# An antibody Fv against ribosomal protein bS6

The target is small ribosomal subunit protein bS6 from Coprothermobacter.

Target sequence: MNRKYELMVIYRAEDDNGYQEGNDWVTEKVQSYQGQVTKLDPWGLRRLAYPIEKRTQAYYSVFQIELPVENLDEFSQDLKVDERILRFMITRGE

Starting Fv, numbered sequentially along each chain: VH: EVQLVQSGAEVKKPGASVKVSCKASGYFSPSFIDYWVRQAPGQGLEWIGEIIPAYNSFNFNEKFKSRATLTVDTSTSTAYLELSSLRSEDTAVYYCARLTVRSYWGQGTLVTVSS VL: DIQMTQSPSSLSASVGDRVTITCKASQNVYEGLAWFQQKPGKAPKGLIRSADNLQSGVPSRFSGSGSGTDFTLTISSLQPEDFATYYCQQYYSIPKTFGQGTKVEIK

The predicted pose of the binder on its target:
Amino acid sequence: MNRKYELMVIYRAEDDNGYQEGNDWVTEKVQSYQGQVTKLDPWGLRRLAYPIEKRTQAYYSVFQIELPVENLDEFSQDLKVDERILRFMITRGE
Amino acid sequence: EVQLVQSGAEVKKPGASVKVSCKASGYFSPSFIDYWVRQAPGQGLEWIGEIIPAYNSFNFNEKFKSRATLTVDTSTSTAYLELSSLRSEDTAVYYCARLTVRSYWGQGTLVTVSS
Amino acid sequence: DIQMTQSPSSLSASVGDRVTITCKASQNVYEGLAWFQQKPGKAPKGLIRSADNLQSGVPSRFSGSGSGTDFTLTISSLQPEDFATYYCQQYYSIPKTFGQGTKVEIK
């Protein structure tokens, strides 16, 4: 059963190229779990309200995705362990 | 239904401060009035800044950084913009907004700065 | 700061016309581009985000295209309620910046 989610990702990328590679990786990861990215909202480089790993700024993207509910946990685990990902948040979409 | 309701119009003297509130009602994600713009009379739109606690996002237009303070009270679902050291060129309508898959905007708050 | 330049600054059109508004960024903003509509005395209304993603509740006659530095808003068949001022905004780089606006008037 596919459900809609909003996925916010903060990357460790240091430049626009790394950022775009991160976006591609997340898109491919969603697809590998039988999902799709329906919208990608590239927020670019943003200041962090509080530092993470002593970083004061980082690249952000907000994705609208569809994913089988049974695949969500493994998808989340892949994001948690990947070195590209500084933080992420998944919430139920519309 | 989600609504964003802003505080009423204000008249201020140069050098004063103003605090505009923006209250969200209805079902909506808990941290939520994250986008402030202003529009001087007869002019275009100008971005002031954002604070989105849920996403740890905190950014200002450098023009306002030392004079502008954005806060969110999650217990009351209310966002605030405080602008200090007011000048006549700060006369504008101030809007709060939340832009997700839908566009939610407050009704605007006119701040007039005159001596 | 990234400068956003809209063309034209104003236009006159009739109901049913196809209207095209362009927006040029001074630097690459990828797809971090939004379009807004504003009627006199009203708050702006978001139409499009991420260059081509129509926001919920916006009529399908509105469409966006472009990437990088050149972007277009198209209204395929202008309706009476579409007479308004339109703004583009880049949000890829801080500070977010708006174009100067394009006023669409009845001919």
């Amino acid at each position: 059963m596919n459900r809609k989610y909003e996925l916010m990702v903060i990357y460790r990328a240091e430049d626009d190229n790394g950022y775009q590679e991160g976006n591609d990786w997340v898109t491919e990861k969603v697809q590998s779990y039988q999902g799709q990215v329906t919208k990608l909202d590239p927020w670019g480089l943003r200041r962090l309200a509080y530092p993470i790993e002593k970083r004061t700024q980082a690249y952000y993207s907000v994705f609208q995705i569809e994913l089988p509910v049974e695949n969500l946990d493994e998808f989340s685990q892949d994001l948690k362990v990947d070195e590209r990902i500084l933080r992420f948040m998944i919430t139920r979409g519309e | 239904e989600v609504q964003l309701v802003q505080s009423g119009a204000e008249v201020k003297k140069p050098g004063a401060s103003v605090k505009v509130s923006c209250k969200a009602s209805g079902y909506f994600s808990p941290s939520f009035i994250d986008y402030w713009v202003r529009q001087a009379p007869g002019q275009g739109l100008e971005w002031i800044g954002e604070i989105i606690p849920a996403y740890n996002s905190f950014n200002f237009n450098e023009k306002f950084k030392s004079r502008a303070t954005l806060t969110v009270d999650t217990s009351t679902s209310t966002a605030y913009l405080e602008l200090s050291s007011l000048r006549s060129e700060d006369t504008a309508v101030y809007y709060c907004a939340r832009l997700t898959v839908r566009s939610y905007w407050g009704q605007g708050t006119l701040v007039t700065v005159s001596s | 700061d990234i400068q956003m330049t809209q063309s034209p600054s104003s236009l006159s059109a009739s109901v049913g016309d196809r209207v095209t508004i362009t927006c040029k960024a001074s630097q690459n903003v990828y797809e971090g581009l939004a379009w807004f509509q504003q009627k006199p005395g009203k708050a702006p209304k978001g139409l499009i985000r991420s260059a081509d993603n129509l926001q919920s509740g916006v009529p399908s006659r509105f469409s966006g295209s472009g990437s990088g530095t050149d972007f277009t808003l198209t209204i395929s068949s202008l309706q009476p309620e579409d007479f308004a001022t339109y703004y583009c905004q880049q949000y890829y780089s801080i500070p977010k910046t708006f174009g100067q606006g394009t006023k669409v008037e009845i001919k």

Every structure and outcome here is a computed prediction, and none is an experimental measurement.

## The VH loops and the target's strands

The first design, VH S31F + VH L99H, gives a predicted gain. Neither old side chain holds a steady contact. In CDR-H1, VH F31 now lies across target strand residues E6, L7, M8, V62, M89 and T91, a largely nonpolar patch suited to an aromatic ring. In CDR-H3, VH H99 hydrogen-bonds to target D41 and rests against W43. Either swap could be responsible, and both enter the parent sequence, the best design so far.

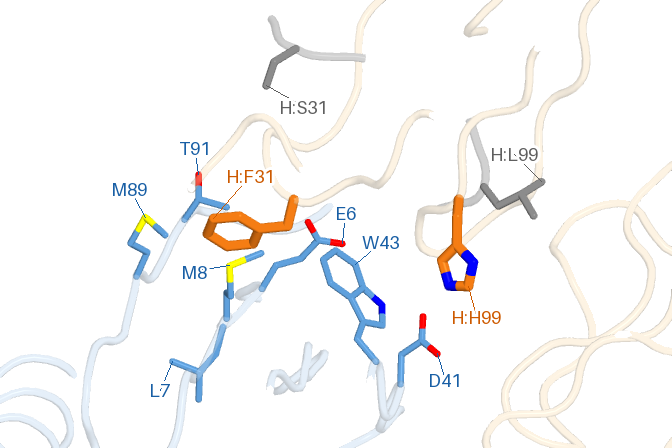
VH S31F + VH L99H near target M8, D41, W43 and M89, with old side chains gray, new ones orange and target residues blue. Throughout, dashed lines are the polar contacts of just the one model drawn; the description keeps to bonds found in a majority of the models.

With VH Y55L, predicted affinity is far lower. This CDR-H2 tyrosine touches target I10, Y60, R87 and M89, whereas leucine retains only I10 and Y60. VH F31 also loses target V62. Shorter reach may contribute, though these changes hardly explain so large a drop. The tyrosine stays.

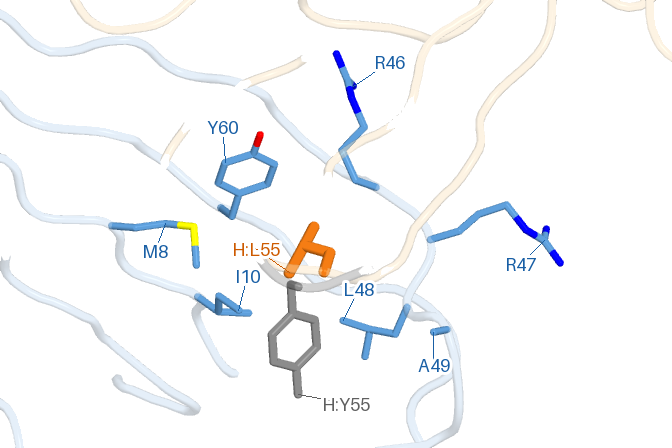
VH Y55L beside target M8, I10 and Y60.

VH F31K + VH I33M brings a large predicted loss. VH M33 meets target W43 just as isoleucine does, but VH K31 keeps only M89 from the ring's broad footprint. A flexible, charged side chain is probably a poor cover for that patch, although the swaps are not tested separately. Both are dropped.

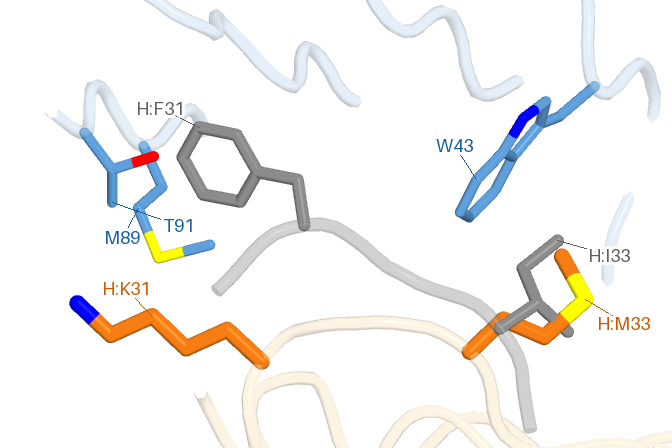
VH F31K + VH I33M with target W43, M89 and T91.

## The VL loops and the opposite VH rim

Predicted affinity is higher with VL Y30L + VL N53D + VL Y92F. In CDR-L1, VL L30 shifts along the target helix from D16 and Q20 to Y19 and Q20. In CDR-L2, VL D53 turns a simple contact with target K39 into a salt bridge. In CDR-L3, VL F92 gives up hydrogen bonds to target D16 and R46 but still lies against D16, Y19, P42 and G44. The new charge pair is a plausible contributor, and all three swaps carry forward.

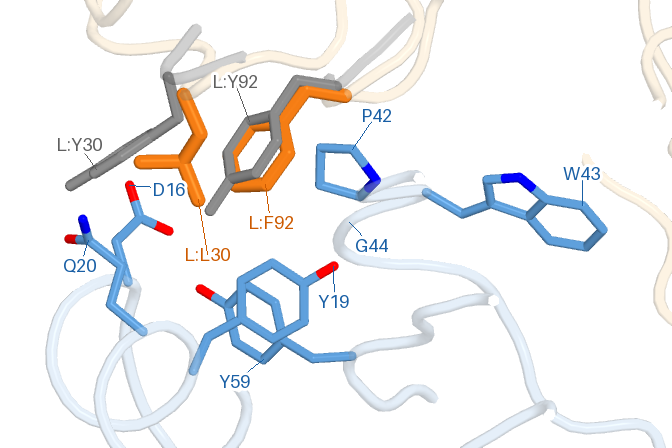
VL Y92F and VL Y30L near target D16, Y19, Q20 and P42.

VH A54F + VH N56D comes out as a predicted loss. VH F54 extends alanine's contact with target M8 to M89, while neighboring VH Y55 loses both methionines. The new ring may simply displace an existing partner. VH D56, like the asparagine, only grazes target A49. Neither swap is kept.

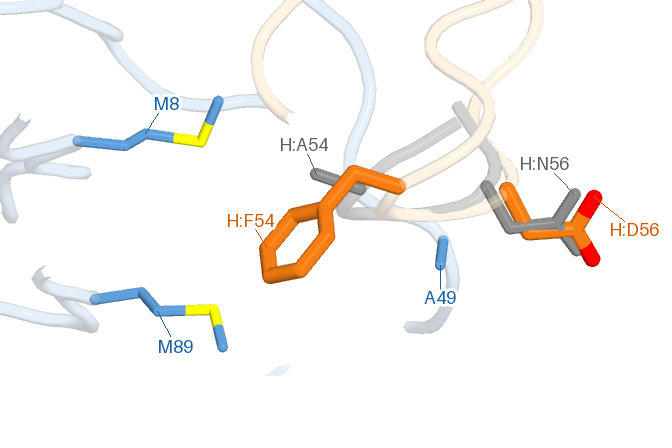
VH A54F + VH N56D beside target M8, A49 and M89.

VH P30A leaves predicted affinity essentially unchanged. Alanine preserves the contact with target T91 and adds a backbone hydrogen bond to E6, which proline, lacking an amide hydrogen, cannot donate. The extra bond brings no evident benefit, so the parent sequence stands.

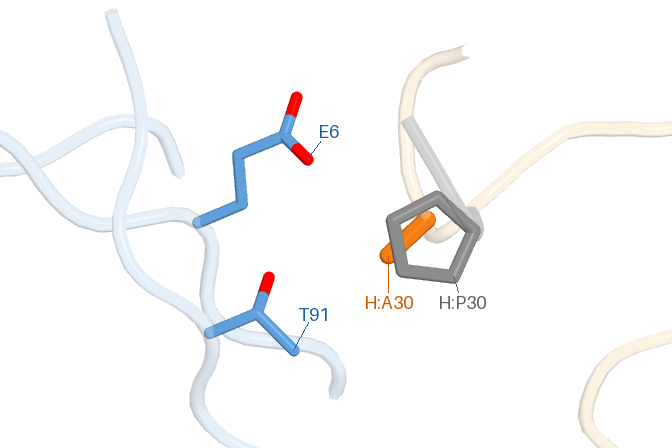
VH P30A between target E6 and T91.

For VH S29P + VL Y91L, the predicted loss is large. VH P29 lacks the serine's hydrogen bond to target E6. In CDR-L3, VL Y91 lies against target D41, hydrogen-bonds to it and binds R46 through its backbone, whereas leucine merely brushes W43 and R46. Each swap removes a hydroxyl serving a target carboxylate, so either could be costly. Both are rejected.

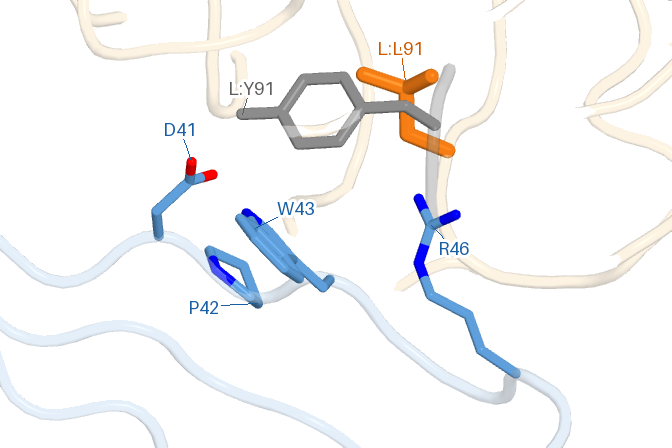
VL Y91L among target D41, P42, W43 and R46.

VL S93Y alone yields a predicted gain. Serine scarcely reaches target R46, but tyrosine spans far enough to hydrogen-bond to D16 and lean on L45. Next door, VL F92 loses D16 and gains a backbone-to-backbone bond with target L45. A ring with a polar tip seems well matched to this mixed surface, and it joins the parent sequence.

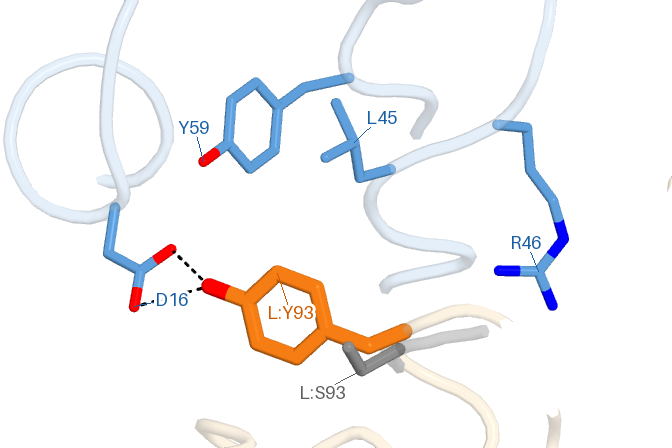
VL S93Y near target D16, L45 and R46.

## Around target E6, D41 and R46

Predicted affinity falls sharply with VH S29H + VH F31M + VL Y91M. VH H29 loses the hydrogen bond to target E6, and VH M31 keeps most of the ring's contacts but misses L7. VL M91 retains the backbone bond to target R46 while abandoning D41. Losing the same two hydroxyls again accompanies a steep drop, suggesting that at least one matters. The design is discarded.

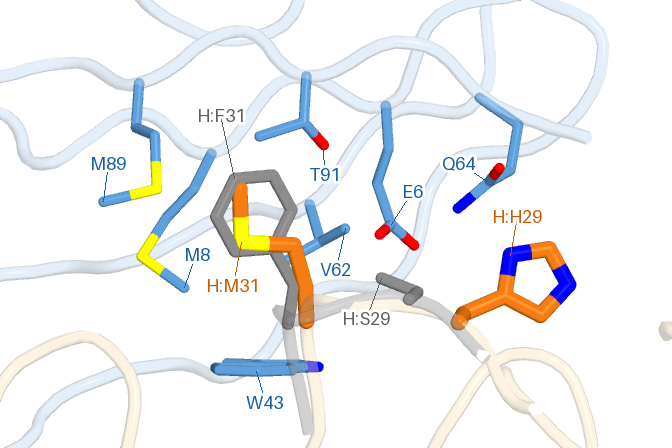
VH F31M and VH S29H over target E6, M8, M89 and T91.

VH P30S + VH Y55L makes no appreciable difference to predicted affinity. VH S30 adds a hydrogen bond to proline's contact with target T91. VH L55 loses target I10 and R87 but holds M8, Y60 and M89. Retaining the methionines, or help from the serine, may explain why leucine is tolerated this time. The parent sequence is unchanged.

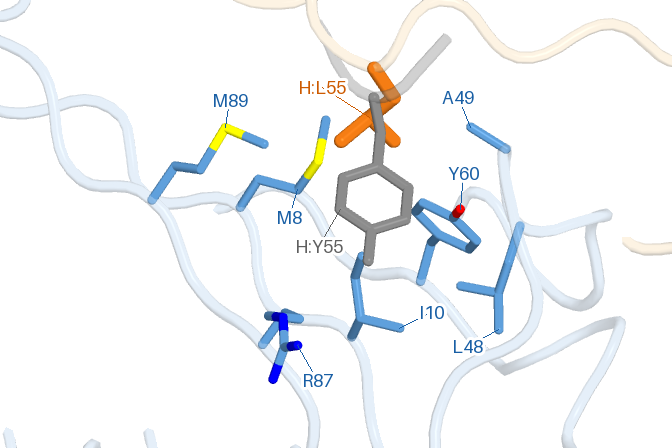
VH Y55L near target M8, Y60 and M89.

A large predicted loss follows VH S57Y + VL S50D. VH Y57 trades serine's hydrogen bond to the target R47 backbone for packing against R46 and R47. VL S50 hydrogen-bonds to target D41 and the L40 backbone, while aspartate only contacts P42. A carboxylate probably fits badly beside these acceptors, though the bulky tyrosine may share the blame. Both serines remain.

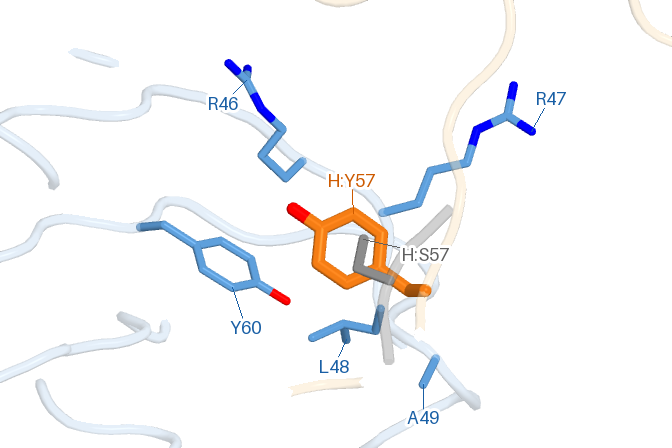
VH S57Y alongside target R46, R47 and A49.

VH P30A + VH N56G + VL K96Q raises predicted affinity. VH A30 again gains the backbone bond to target E6, and VH G56, like asparagine, hardly meets A49. VL Q96 removes a positive charge close to target R46. Since the alanine was neutral alone, relief of that repulsion is an attractive explanation, but glycine's backbone freedom could also help. All three enter the parent sequence.

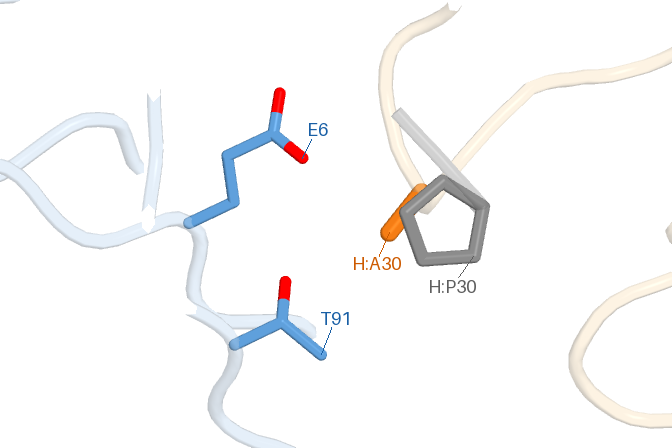
VH P30A with target E6 and T91.

With VL N28T + VL F92P + VL Y93H, predicted affinity is lower. VL position 28 remains at the fringe of target D16. VL P92 preserves the backbone bond to target L45 but sheds the ring's contacts with Y19, P42, G44 and Y59. VL H93 holds neither D16 nor L45. The lost CDR-L3 coverage is the likely cause, and none of the swaps is kept.

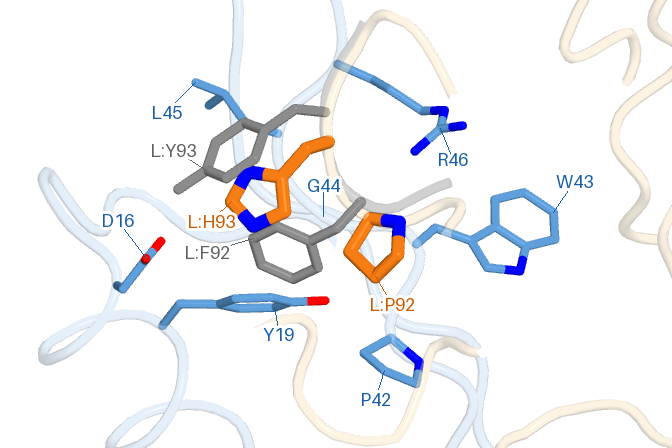
VL F92P and VL Y93H near target D16, Y19, P42 and L45.

## The edges of the interface

Predicted affinity holds level with VH A30S + VH T100S. VH S30 keeps alanine's contacts and adds hydrogen bonds to target E6 and T91, perhaps only replacing bonds those groups would make with water. VH position 100 remains marginal to target D41. The parent sequence stays.

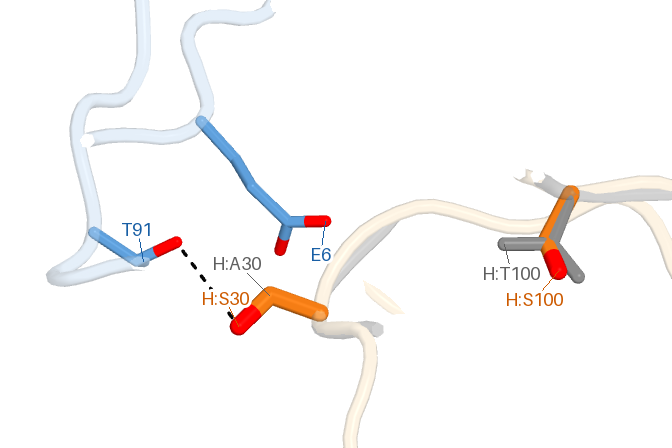
VH A30S + VH T100S, with target E6 and T91.

VH Y27W produces neither a predicted gain nor a loss. The tyrosine rests on target E94 and hydrogen-bonds to its backbone, while tryptophan finds no lasting partner. This contact at the end of the target chain appears dispensable, but the swap offers nothing and is not adopted.

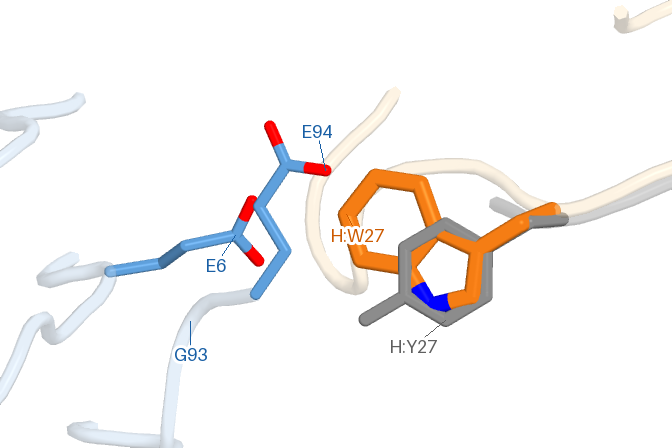
VH Y27W near target G93 and E94.

VH F32Y + VH Y55L + VL L30S is predicted to bind about as well as the parent sequence. Either ring at VH position 32 only skims target W43. VH L55 releases target L48 and A49 but keeps M8, I10, Y60 and M89, again combining methionine contact with a level result. VL S30 leaves the target helix at no obvious net cost. Nothing carries forward.

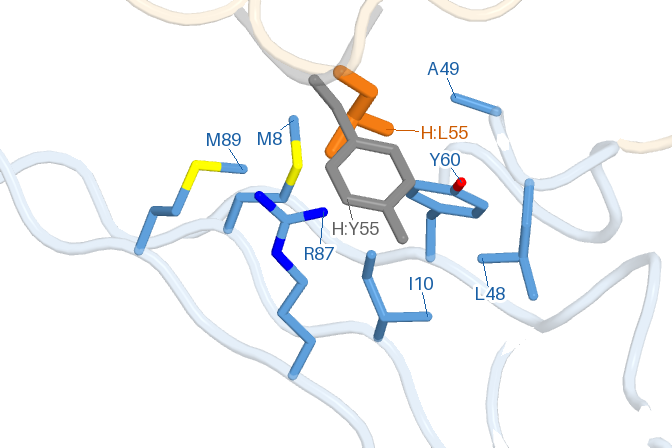
VH Y55L among target M8, I10, Y60 and M89.

For VH F32Y + VH A54V + VH F58L, predicted affinity is similar once more. Before and after, these positions make only glancing contact, near target W43, M89 and R47 respectively. VH V54 also approaches target M8, which VH Y55 loses. These peripheral sites seem tolerant of modest changes, and the parent sequence is retained.

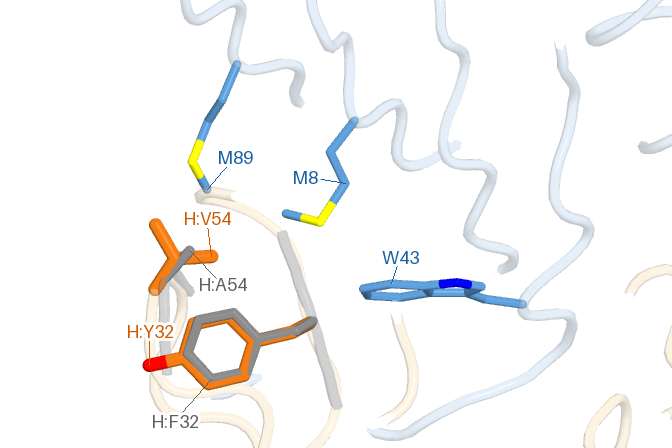
VH A54V and VH F32Y near target M8, W43 and M89.

VH A30S + VH N59Q + VL R49Y also leaves predicted affinity flat. VH S30 adds its bonds to target E6 and T91, and VH Q59 reproduces asparagine's contacts with R46 and R47. In the framework, VL Y49 still touches target D41 but forfeits arginine's salt bridge. That bridge may be dispensable, or the other swaps may compensate. The design is not adopted.

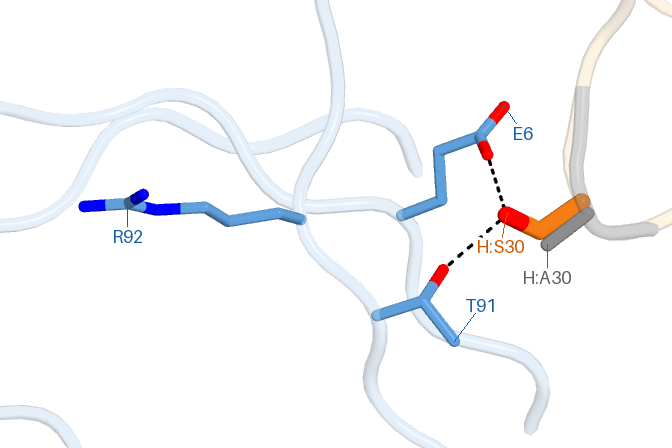
VH A30S beside target E6, T91 and R92.

## What bS6 wants from a binder

The best design combines VH P30A + VH S31F + VH N56G + VH L99H with VL Y30L + VL N53D + VL Y92F + VL S93Y + VL K96Q. Its predicted affinity is far higher than the starting Fv's, and its interface is modelled with confidence.

Final Fv: VH: EVQLVQSGAEVKKPGASVKVSCKASGYFSAFFIDYWVRQAPGQGLEWIGEIIPAYGSFNFNEKFKSRATLTVDTSTSTAYLELSSLRSEDTAVYYCARHTVRSYWGQGTLVTVSS VL: DIQMTQSPSSLSASVGDRVTITCKASQNVLEGLAWFQQKPGKAPKGLIRSADDLQSGVPSRFSGSGSGTDFTLTISSLQPEDFATYYCQQYFYIPQTFGQGTKVEIK

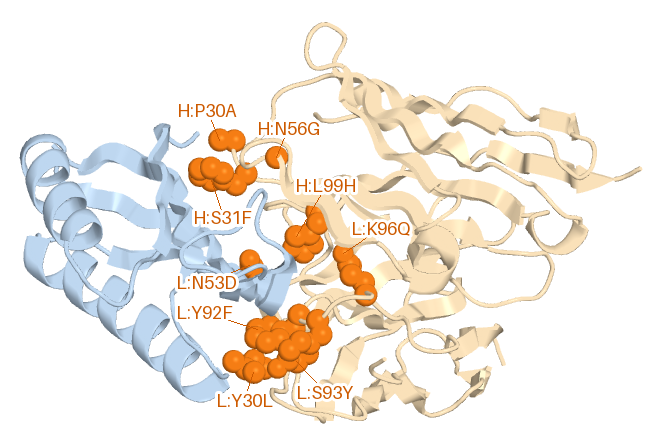
The final complex, with the target pale blue, the binder pale orange and side chains that differ from the start as orange spheres.

The predictions favor broad nonpolar coverage of the target patch around M8 and M89, supplied by phenylalanine at VH 31 and tyrosine at VH 55. Leucine at VH 55 is tolerated only in some combinations. In CDR-L3, they favor rings at VL 92 and 93, covering target Y19, P42 and L45, with a tyrosine hydroxyl reaching D16. That tyrosine is the one gain traced to a single swap.

Among the polar contacts, the predictions favor hydrogen-bond donors for target D41 (VH H99, VL S50 and VL Y91) and for E6 (VH S29). They also favor acids facing target K39 and R46 (VL D53 and the untested VH E50), with a neutral residue at VL 96. These preferences rest largely on grouped swaps.

Features to avoid, judging by the predicted losses, are charge on the methionine patch, an acid beside target D41, extra bulk around VH 55 and removal of the CDR-L3 tyrosines or phenylalanine. Extra hydrogen bonds at the rim bring little predicted benefit.